The target is the sigma-24 subunit of a bacterial RNA polymerase, an ECF-family sigma factor from Bacteroidales; the sequence shown may be only one of its domains. Sigma factors guide RNA polymerase to promoters. The binder is a 72-residue minibinder built from three helices.

Target sequence: MQDTERSELYLISHGNEMAFDGFMERYSAKIFYHIFGILGDYELSEELSSDVFLEVWQHRKELPKIGNILGWINTIAFNKAVSALRKKRKKQNISLEEVPDFYFPELKSPIDGIISEEECRKLNKAIDALPPRCKHIFFLAKIEEMSYDEISQLLQISKATVNYHISFALSVLREKLRKAM

Starting binder sequence: MRRRLSTEELFEEGYRLIREFARRLAREGGGRMPEREIRERFRRYIRENLPNDPSESFIQYLYLRFIIFYMS

Predicted complex (target, then binder):
């Protein structure tokens, strides 16, 4: 699998557009959710996700040299999302909206919908109720399975702060899911 | 005996396996184990013990419930 990904990056670096389409399909959901966790704005997050992949294409010759491609892409996404957040706050002067019910797209697949739509809905709803920062860190740690060190570097917060947010998120989720039982 | 479970039974059995895994982990000193290792053990345990050959998405759902209720 890593050999396949390294071959894909090599092909992209030489201008192979079909390889790039596969790359975008693999990472698009992860990048969108990362940006959306910061912005809370669905349409803007779609626009910025496209901008992230455009920047990846523009720097394609460097891709084989990057040891942690997900970390690199997430840094680009973070920077664009923060810039957009600053602009949004200047113009709208409003709070971010609540995150939609798609934090777990794998749990909403047709197979998951057949087996467990109500149980998945309960979990997604509980996650949607988390404070935005906790929700984002929980997604990165528990859905994307990023290490706490990687999250700390990506978001420029201490590992202790990552631990705090995860512990808080888990306690809130436990309470909400127990009451729903 | 590998009987296919109904959807409701599948969730009930999944939750039973979560409780059983949690008890085994506690006896083995699981508080010292890295989360990545716990995750791999959990996923293997579910695949080996749940009758319907569960999807990776369902295993992930069960794992999230395990960490929510049994790992603070």
């Amino acid at each position: 699998m890593q050999d396949t990904e390294r071959s894909e990056l090599y092909l992209i670096s030489h201008g192979n557009e079909m390889a790039f389409d596969g790359f975008m399909e693999r990472y698009s959901a992860k990048i969108f959710y990362h940006i959306f966790g910061i912005l809370g704005d669905y349409e803007l997050s779609e626009e910025l996700s496209s901008d992230v992949f455009l920047e990846v294409w523009q720097h394609r010759k460097e891709l084989p040299k990057i040891g942690n491609i997900l970390g690199w892409i997430n840094t680009i996404a973070f920077n664009k999302a923060v810039s957009a957040l600053r602009k949004k706050r200047k113009k709208q002067n409003i709070s971010l909206e609540e995150v939609p019910d798609f934090y777990f797209p794998e749990l909403k697949s047709p197979i998951d919908g057949i087996i467990s739509e109500e149980e998945c809905r309960k979990l997604n709803k509980a996650i949607d109720a988390l404070p935005p920062r906790c929700k984002h860190i929980f997604f990165l740690a528990k859905i994307e399975e990023m290490s706490y060190d990687e999250i700390s570097q990506l978001l420029q917060i201490s590992k202790a702060t990552v631990n705090y947010h995860i512990s808080f998120a888990l306690s809130v989720l436990r309470e909400k899911l127990r009451k729903a039982m | 005996m590998r009987r296919r479970l109904s959807t409701e039974e599948l969730f009930e059995e999944g939750y039973r396996l979560i409780r059983e895994f949690a008890r085994r982990l506690a006896r083995e000193g699981g508080g010292r184990m890295p989360e990545r290792e716990i995750r791999e053990r959990f996923r293997r345990y579910i695949r080996e013990n749940l009758p319907n050959d569960p999807s990776e998405s369902f295993i992930q759902y069960l794992y999230l419930r395990f960490i929510i209720f049994y790992m603070s």

The site on the target combines a loop, Leu107 to Ser116, with helix faces carrying greasy residues such as Leu123, Phe138, Leu170 and Leu177. Charged residues sit among them: Glu119, Lys142, Glu145 and Arg174. In the starting design, binder helix 1 rests on the loop, helix 2 pairs charges with Lys142 and Glu145, and helix 3 lies along the greasy strip. All structures here are computed, and every effect on binding is a model's prediction, not a bench result.

## Mutant 1: positions 11, 39 and 68

Problem: The starting design takes three mutations: Phe11 to Asn, Arg39 to Lys and Ile68 to Leu. On helix 1, Phe11 covers the target's Ile115, Ser116 and Glu119. On helix 2, Arg39 forms a salt bridge with target Glu145. On helix 3, Ile68 packs against target Leu173, Arg174 and Leu177. Does the mutant bind better?

Solution: It is much less likely to bind, by the model, and the starting design remains the running best. No dependable pose emerges, so new contacts cannot be read. Asparagine is polar and probably covers Ile115 poorly, but the three mutations cannot be separated.

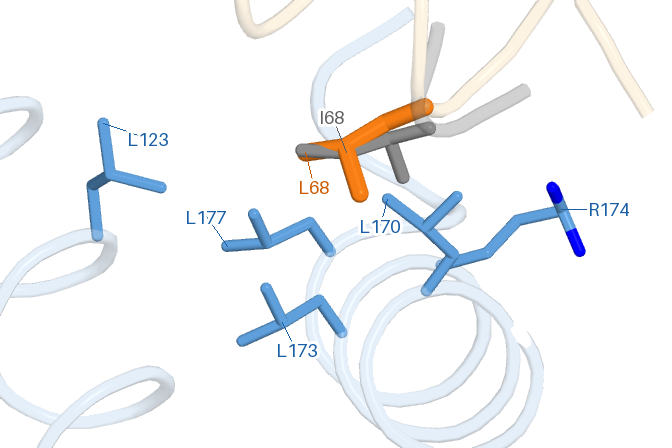
Close-up of Ile68 to Leu, old side chain gray and new one orange, with target residues Leu170, Leu173, Arg174 and Leu177 in blue. These views use one predicted model apiece and draw its polar contacts as dashes; a bond that most other predictions lack is treated as absent in the text.

## Mutant 2: position 58

Problem: Phe58, near the start of helix 3, only grazes target Asp112. What happens when Phe58 becomes Asp, alone?

Solution: The mutant ranks higher and becomes the running best, carrying Asp58 forward. The new side chain hydrogen-bonds to the backbone of target Ile114 and Ile115 and also touches Gly113. The pose shifts, and the binder's Leu64 loses target Phe104. A likely reason is that aspartate can hydrogen-bond to the loop's backbone, which a phenylalanine ring cannot.

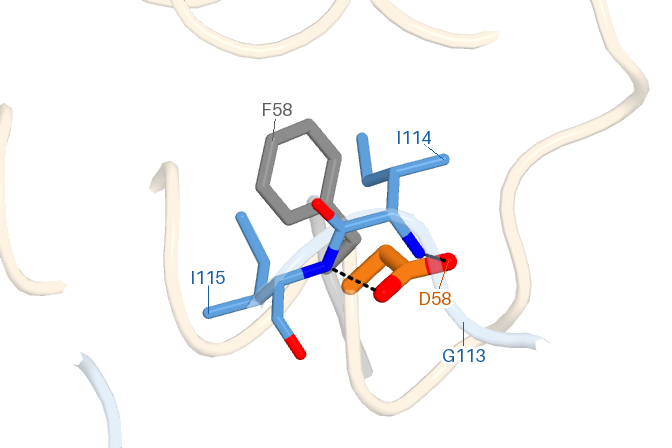
Close-up of Phe58 to Asp beside target residues Gly113, Ile114 and Ile115.

## Mutant 3: positions 58, 61 and 72

Problem: Three mutations arrive together: Asp58 to Glu, Tyr61 to Leu and Ser72 to Glu. Asp58 holds the loop backbone as just described. Tyr61, on helix 3, packs on target Ile115, Glu119 and Leu123 and hydrogen-bonds to Glu119. Ser72, at the chain's end, offers its backbone to target Arg174. Is a longer acid as good?

Solution: By the model, this mutant ranks far lower, and the running best stands. Glu58 touches Leu107 and Ile114 but loses the backbone hydrogen bonds. Leu61 rests on Phe104 and Ile115, while Glu72 finds no steady partner. The lost hydrogen bonds probably matter, though no single mutation can be blamed.

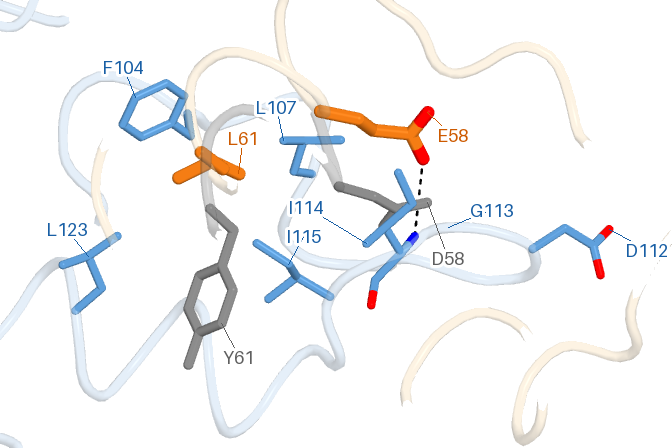
Close-up of Tyr61 to Leu and Asp58 to Glu, with target residues including Leu107, Ile114, Ile115 and Leu123.

## Mutant 4: position 40

Problem: Glu40 sits on helix 2 without a steady target contact. Does reversing its charge, Glu40 to Arg, change anything?

Solution: The mutant is less likely to bind, by the model, so Glu40 stays. Arg40 touches nothing on the target either, and the binder's Phe69 even gains target Met181. The contacts do not explain the drop.

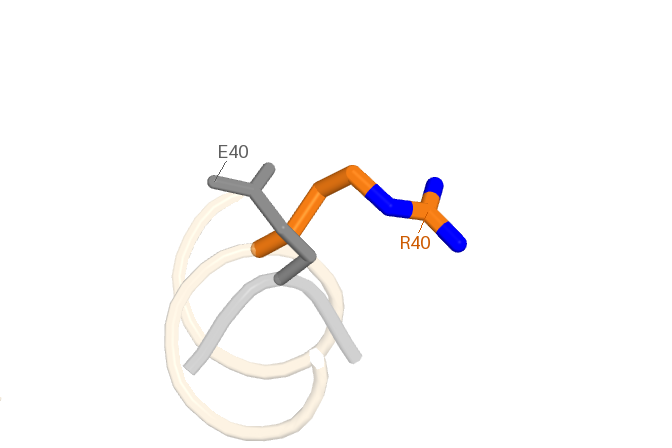
Close-up of Glu40 to Arg, where no target residue is close enough to be drawn.

## Mutant 5: positions 7, 10, 60 and 65

Problem: Now consider Thr7 to Pro, Leu10 to Ser, Gln60 to Leu and Arg65 to Tyr. On helix 1, Thr7 brushes target Ile114 and Leu10 packs on it. On helix 3, Gln60 skims Leu107 and Ile143, and Arg65 skims Glu119 and Leu177. Where does this mutant rank?

Solution: Higher, so all four mutations join the running best. Pro7 and Ser10 keep roughly the old contacts with Ile114. Leu60 packs on Leu107, while Tyr65 hydrogen-bonds to Glu119, side chain and backbone, and packs on Leu123. Elsewhere, the binder's Arg39 side chain reaches the backbone of Lys142, Pro54 meets Ile114 and Leu62 meets Ile115. Tyrosine suits a spot with both polar and greasy neighbors, which may help, but the gain belongs to the group.

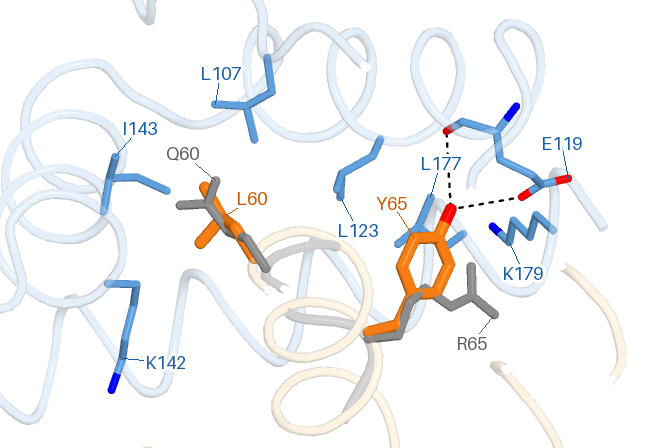
Close-up of Gln60 to Leu and Arg65 to Tyr, with target residues including Leu107, Glu119, Leu123 and Leu177.

## Mutant 6: positions 10, 64 and 69

Problem: The next set is Ser10 to Lys, Leu64 to Met and Phe69 to Tyr. Ser10 packs on target Ile114. Leu64, mid-helix 3, fills in against Leu123 and Phe138, and Phe69, further along, covers Arg174 and Leu177. Do larger or more polar side chains help?

Solution: This mutant ranks lower and is set aside. Lys10 adds a hydrogen bond to the backbone of Asp112, and Met64 also reaches Lys142 and Ile143. Tyr69, however, trades its old packing for a hydrogen bond to Leu177's backbone and contact with Lys179. The binder's Ile68 also loses Leu177, so weaker greasy cover there may outweigh the new polar contacts.

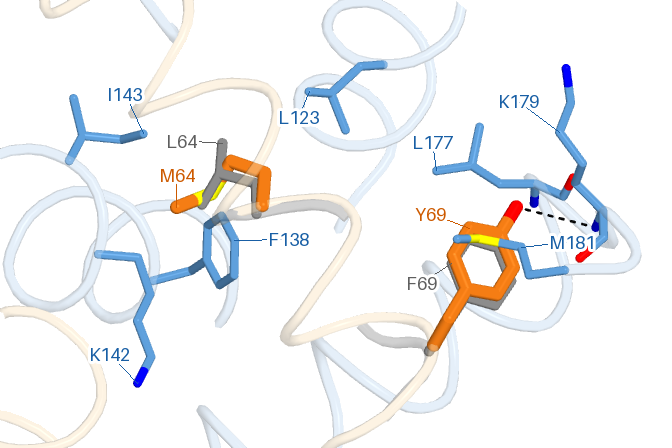
Close-up of Leu64 to Met and Phe69 to Tyr, with target residues including Leu123, Phe138, Leu177 and Lys179.

## Mutant 7: positions 4, 65, 67 and 69

Problem: Four mutations are made at once: Arg4 to Leu, Tyr65 to Trp, Ile67 to Arg and Phe69 to Tyr. Arg4 has no steady contact. Tyr65 and Phe69 hold their places against Glu119, Leu123, Arg174 and Leu177, while Ile67 packs on target Lys142 and Leu170. Can the helix 3 face absorb this?

Solution: The model ranks the mutant far lower and settles on no trustworthy pose; the running best is unchanged. Arg67 would bring positive charge toward Lys142, a plausible source of trouble, but the other three mutations share the result.

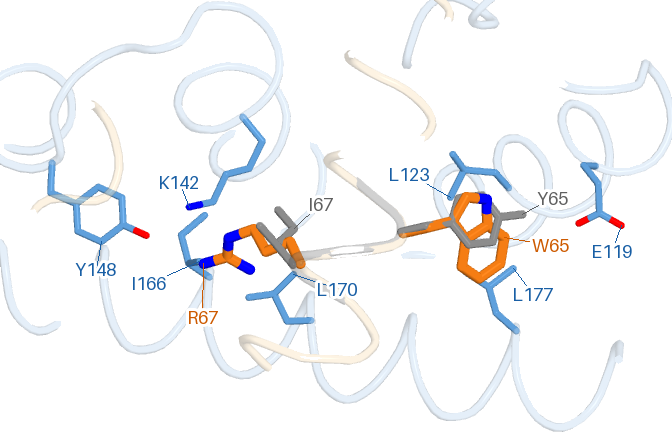
Close-up of Tyr65 to Trp and Ile67 to Arg, laid onto the earlier design's pose, with target residues including Glu119, Leu123, Lys142 and Leu170.

## Mutant 8: positions 10, 39, 43 and 50

Problem: Here the mutations are Ser10 to Asp, Arg39 to Asp, Arg43 to Leu and Leu50 to Phe. Ser10 and Leu50 both pack on target Ile114. On helix 2, Arg39 and Arg43 each form a salt bridge with target Glu145. What follows when both arginines go?

Solution: Binding becomes much less likely, by the model, and the mutant is dropped. Again no reliable pose appears. Removing two positive charges facing Glu145 is a reasonable suspect, though not an isolated one.

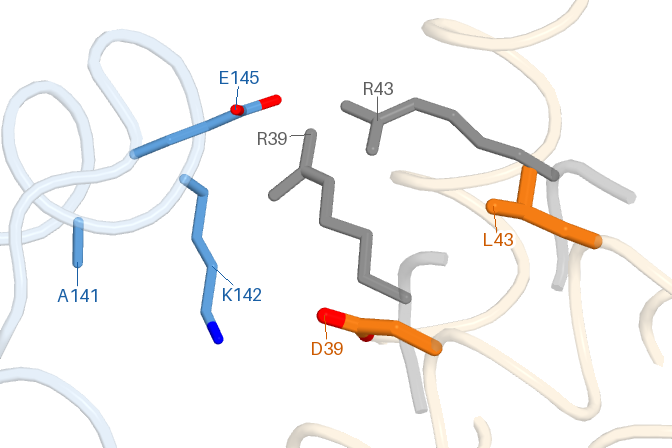
Close-up of Arg39 to Asp and Arg43 to Leu near target residues Ala141, Lys142 and Glu145.

## Mutant 9: positions 11, 35, 55 and 64

Problem: Take Phe11 to His, Glu35 to Asp, Ser55 to Gln and Leu64 to Phe. Phe11 packs on target Ile115 and Glu119, Glu35 on helix 2 pairs with Lys142, Ser55 grazes Pro110, and Leu64 packs on Leu123 and Phe138. Do these near relatives serve as well?

Solution: The mutant ranks far lower, leaving the running best in place. His11 keeps Glu119 but loses Ile115, and Gln55 has no steady contact. Yet Asp35 preserves its salt bridge, and Phe64 adds Ile127 and Ile143. The contacts do not account for so large a fall.

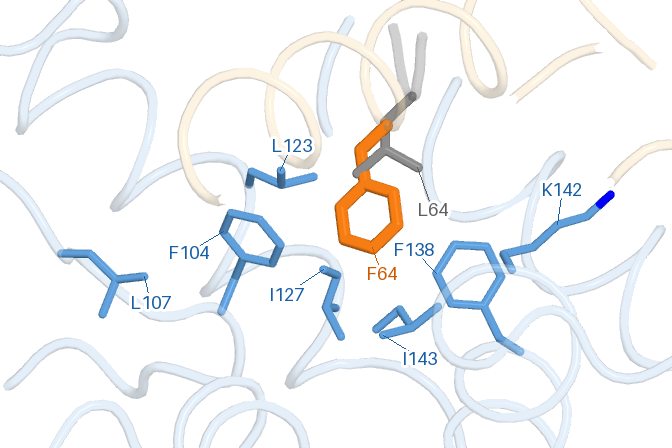
Close-up of Leu64 to Phe, with target residues including Leu123, Ile127, Phe138 and Ile143.

## Mutant 10: positions 7, 11 and 57

Problem: Pro7 to Val, Phe11 to Asn and Ser57 to Trp are combined. Pro7 brushes target Ile114, Phe11 packs on Ile115 and Glu119, and Ser57, opening helix 3, hydrogen-bonds to the backbone of Lys108. Which way does the ranking move?

Solution: It hardly moves: the mutant is about as likely to bind, by the model, and is not adopted. Val7 only brushes Ser116. Asn11 hydrogen-bonds with Ser116 and, backbone to backbone, with Ile114; Trp57 leans on Pro105. The binder's Tyr15 gains Glu119, but Ile68 loses Leu177. New polar contacts may simply offset lost greasy ones.

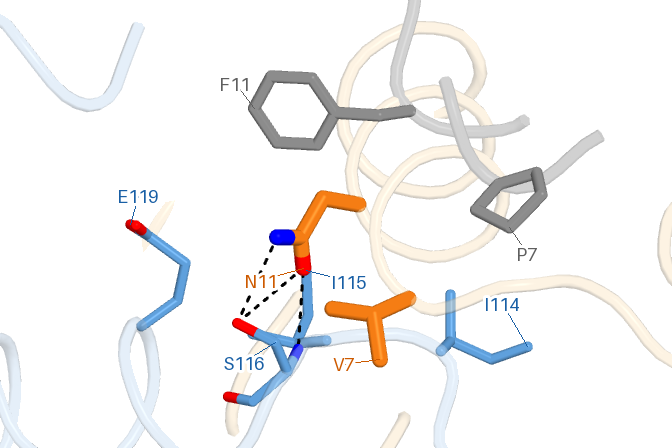
Close-up of Phe11 to Asn and Pro7 to Val, with target residues Ile114, Ile115, Ser116 and Glu119.

## Mutant 11: positions 40, 52 and 61

Problem: Glu40 to Arg returns, now with Asn52 to Gly and Tyr61 to Val. Glu40 still lacks a contact, and Asn52, in the loop before helix 3, packs on target Ile114. Tyr61 touches Leu107, Ile115, Cys120 and Leu123 and hydrogen-bonds to Asn124 and Leu107's backbone. Can the interface spare that tyrosine?

Solution: The mutant ranks higher, and Arg40, Gly52 and Val61 enter the running best. Val61 packs only on Cys120, Gly52 barely meets Ile114, and Arg40 touches nothing. The binder's Pro7 gains Ser116, including a backbone-to-backbone hydrogen bond, and Tyr65 gains Leu177, while Arg43 loses Glu145. These gains may help, but the contacts do not show which mutation matters.

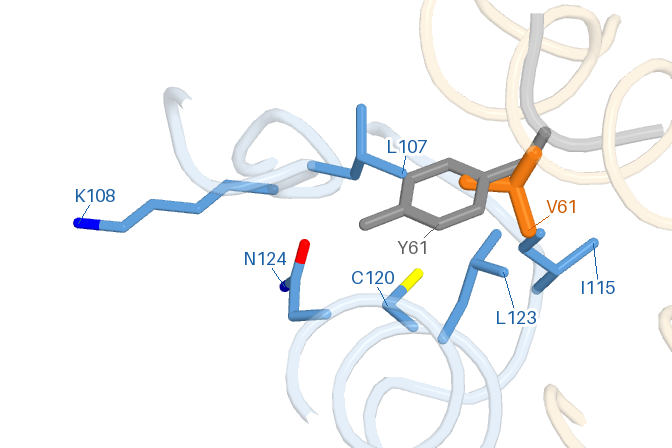
Close-up of Tyr61 to Val, with target residues including Leu107, Ile115, Cys120, Leu123 and Asn124.

## Mutant 12: positions 57, 61 and 65

Problem: Ser57 to Asp, Val61 to Tyr and Tyr65 to Thr come together. Ser57 hydrogen-bonds to Lys108's backbone and packs on target Pro110, Val61 packs on Cys120, and Tyr65 holds Glu119, Leu123 and Leu177. Does restoring Tyr61 make up for losing Tyr65?

Solution: Not in this combination: the mutant ranks lower, and the running best holds. Tyr61 recovers Ile115, Leu123 and a hydrogen bond to Glu119. Asp57 barely meets Lys108, though, and Thr65 only brushes Met181. Threonine is probably too small to replace Tyr65's contacts.

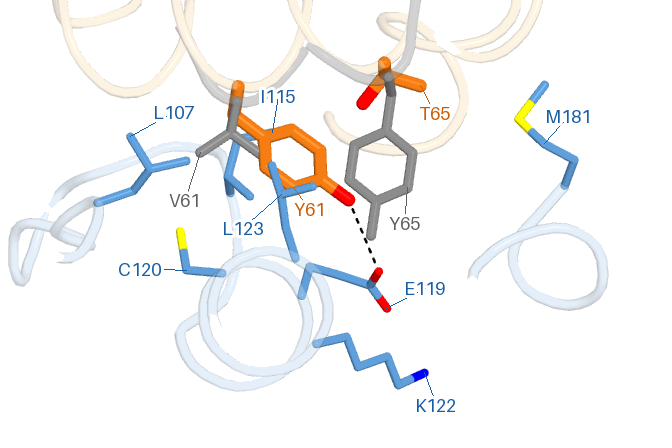
Close-up of Val61 to Tyr and Tyr65 to Thr, with target residues including Ile115, Glu119, Cys120 and Leu123.

## Mutant 13: positions 64, 65 and 72

Problem: The mutations are Leu64 to Thr, Tyr65 to Arg and Ser72 to Asn. Leu64 packs on target Leu107, Leu123 and Phe138, Tyr65 keeps its contacts around Glu119, and Ser72 hydrogen-bonds to Arg174. Is a charge pair with Glu119 enough?

Solution: The mutant is much less likely to bind, by the model, and is rejected. Arg65 does form a salt bridge with Glu119 but gives up Leu123 and Leu177. Thr64 loses Leu107, and Asn72 makes only faint contacts. Lost greasy cover is the likely theme, spread over several mutations.

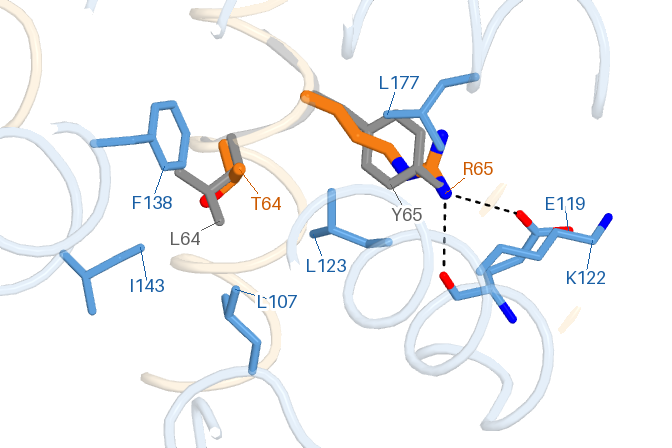
Close-up of Leu64 to Thr and Tyr65 to Arg, with target residues including Leu107, Glu119, Leu123 and Phe138.

## Mutant 14: positions 6, 50 and 64

Problem: Ser6 to Gly, Leu50 to Met and Leu64 to Phe are tried. Ser6 grazes target Ile114, Leu50 packs on it, and Leu64 sits against Leu107, Leu123 and Phe138. Does a bigger ring at 64 pay off here?

Solution: The mutant ranks lower and is not kept. Phe64 adds Ile127, Lys142 and Ile143, but Met50 barely reaches Ile114 and Gly6 reaches nothing. Hydrogen bonds from the binder's Pro7 to Ser116 and from Tyr65 to Glu119's backbone also vanish. Those losses may outweigh the ring's extra contacts.

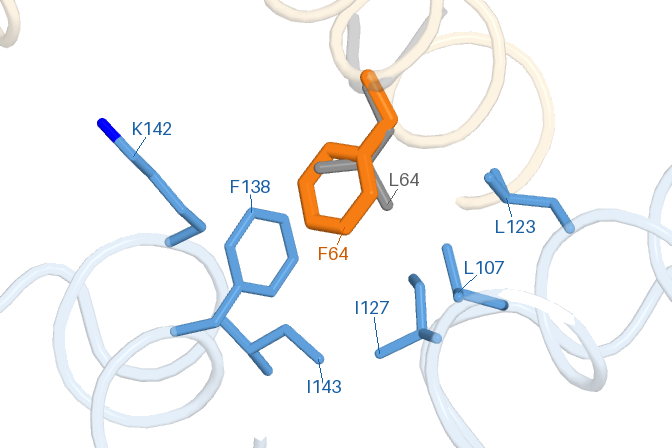
Close-up of Leu64 to Phe, with target residues including Leu107, Leu123, Phe138 and Ile143.

## Mutant 15: positions 35, 65 and 69

Problem: Glu35 to Gln, Tyr65 to Lys and Phe69 to Val are made together. Glu35 pairs with target Lys142, Tyr65 bonds to Glu119 and packs on Leu123 and Leu177, and Phe69 covers Arg174, Leu177 and Met181. What becomes of the ranking?

Solution: It falls far, and the running best survives. Gln35 keeps a hydrogen bond to Lys142 without the opposite charge, and Lys65 gains a salt bridge with Glu119. Val69 reaches only Met181, and the binder's Pro7 loses Ser116. Valine is smaller than phenylalanine, which likely uncovers Leu177, but the blame is shared.

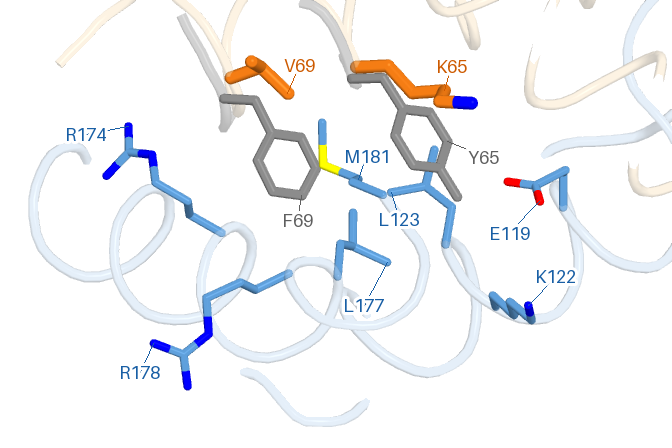
Close-up of Tyr65 to Lys and Phe69 to Val, with target residues including Glu119, Leu123, Leu177 and Met181.

## Mutant 16: position 39

Problem: Arg39 alone becomes Asp. The arginine forms a salt bridge with target Glu145 and hydrogen-bonds to Lys142's backbone. How much rests on it?

Solution: The mutant ranks lower, so Arg39 remains. Asp39 places a negative charge close to the negative Glu145, and repulsion is the likely reason. The binder's Arg43 regains a salt bridge with Glu145, evidently without making up the difference.

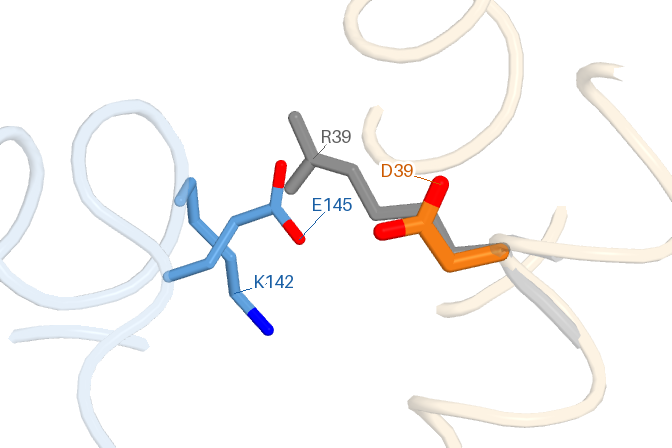
Close-up of Arg39 to Asp near target residues Lys142 and Glu145.

## Mutant 17: position 35

Problem: Glu35, the partner of target Lys142, becomes Lys with nothing else altered. Does the site tolerate the reversal?

Solution: The model places this mutant far lower, and Glu35 is retained. Lys35 now sits near Lys142, positive beside positive, which probably costs the predicted binding dearly. The binder's Ile67 also loses Leu170, although the backbone of Met71 gains a hydrogen bond to Arg174.

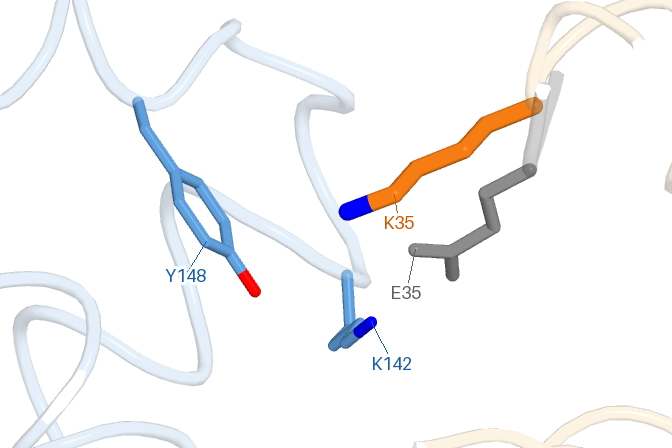
Close-up of Glu35 to Lys near target residues Lys142 and Tyr148.

## Mutant 18: position 57

Problem: Ser57 to Tyr is tested alone. The serine hydrogen-bonds to the backbone of target Lys108 and packs on Pro110. Is a large aromatic better here?

Solution: The two rank about level, and the running best keeps Ser57. Tyr57 spreads over Leu107, Lys108, Ser109, Pro110 and Cys120 but loses the hydrogen bond, and the binder's Leu64 loses Leu107. Wider packing and the lost contacts may roughly cancel.

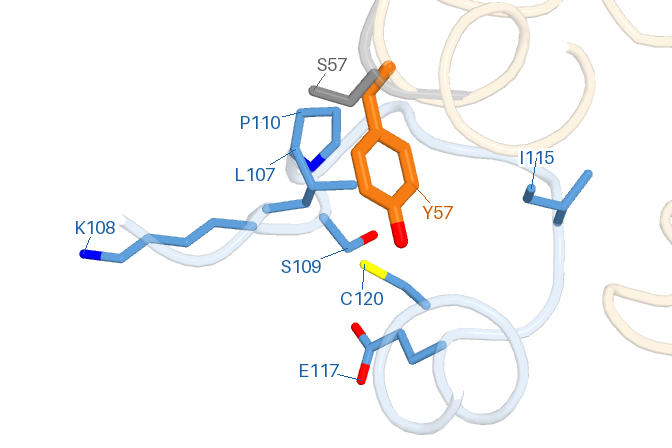
Close-up of Ser57 to Tyr, with target residues including Leu107, Lys108, Pro110 and Cys120.

## The final design

The overall best is the mutant 11 design. It carries Pro7, Ser10, Arg40, Gly52, Asp58, Leu60, Val61 and Tyr65, and by the model it ranks far higher than the starting design.

Final binder sequence: MRRRLSPEESFEEGYRLIREFARRLAREGGGRMPEREIRRRFRRYIRENLPGDPSESDILVLYLYFIIFYMS

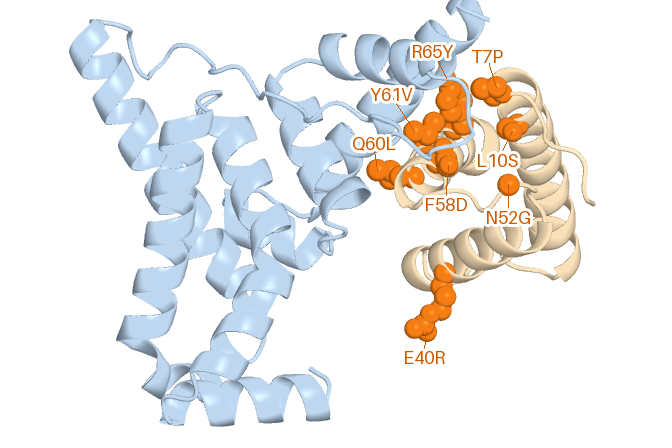
The whole final complex, target pale blue and binder pale orange, with side chains that differ from the start as orange spheres.

## What this target wants from a binder

The clearest lessons come from mutations tested alone. The predictions favor a short acid at binder position 58, bonding to the loop backbone at Ile114 and Ile115. They favor a negative residue at 35 facing Lys142 and a positive one at 39 facing Glu145; reversing either charge lowers the ranking, at 35 by a great deal. Position 57 is more forgiving, since serine and tyrosine rank alike.

Other lessons are softer because mutations came together. Along helix 3, the predictions favor greasy side chains at 64, 67, 68 and 69, covering the strip from Leu123 to Leu177, and tyrosine at 65, which serves both Glu119 and its greasy neighbors. Every set that replaced Tyr65 ranked lower, even when a new salt bridge formed. More contacts at 64 did not rescue the sets with phenylalanine or methionine. At 61, valine appears in a better set despite touching little. Position 40 stays unexplained: arginine ranked lower alone, yet belongs to the final design.

What to avoid, then, is like charge beside Lys142 or Glu145, and polar or undersized replacements along the greasy strip.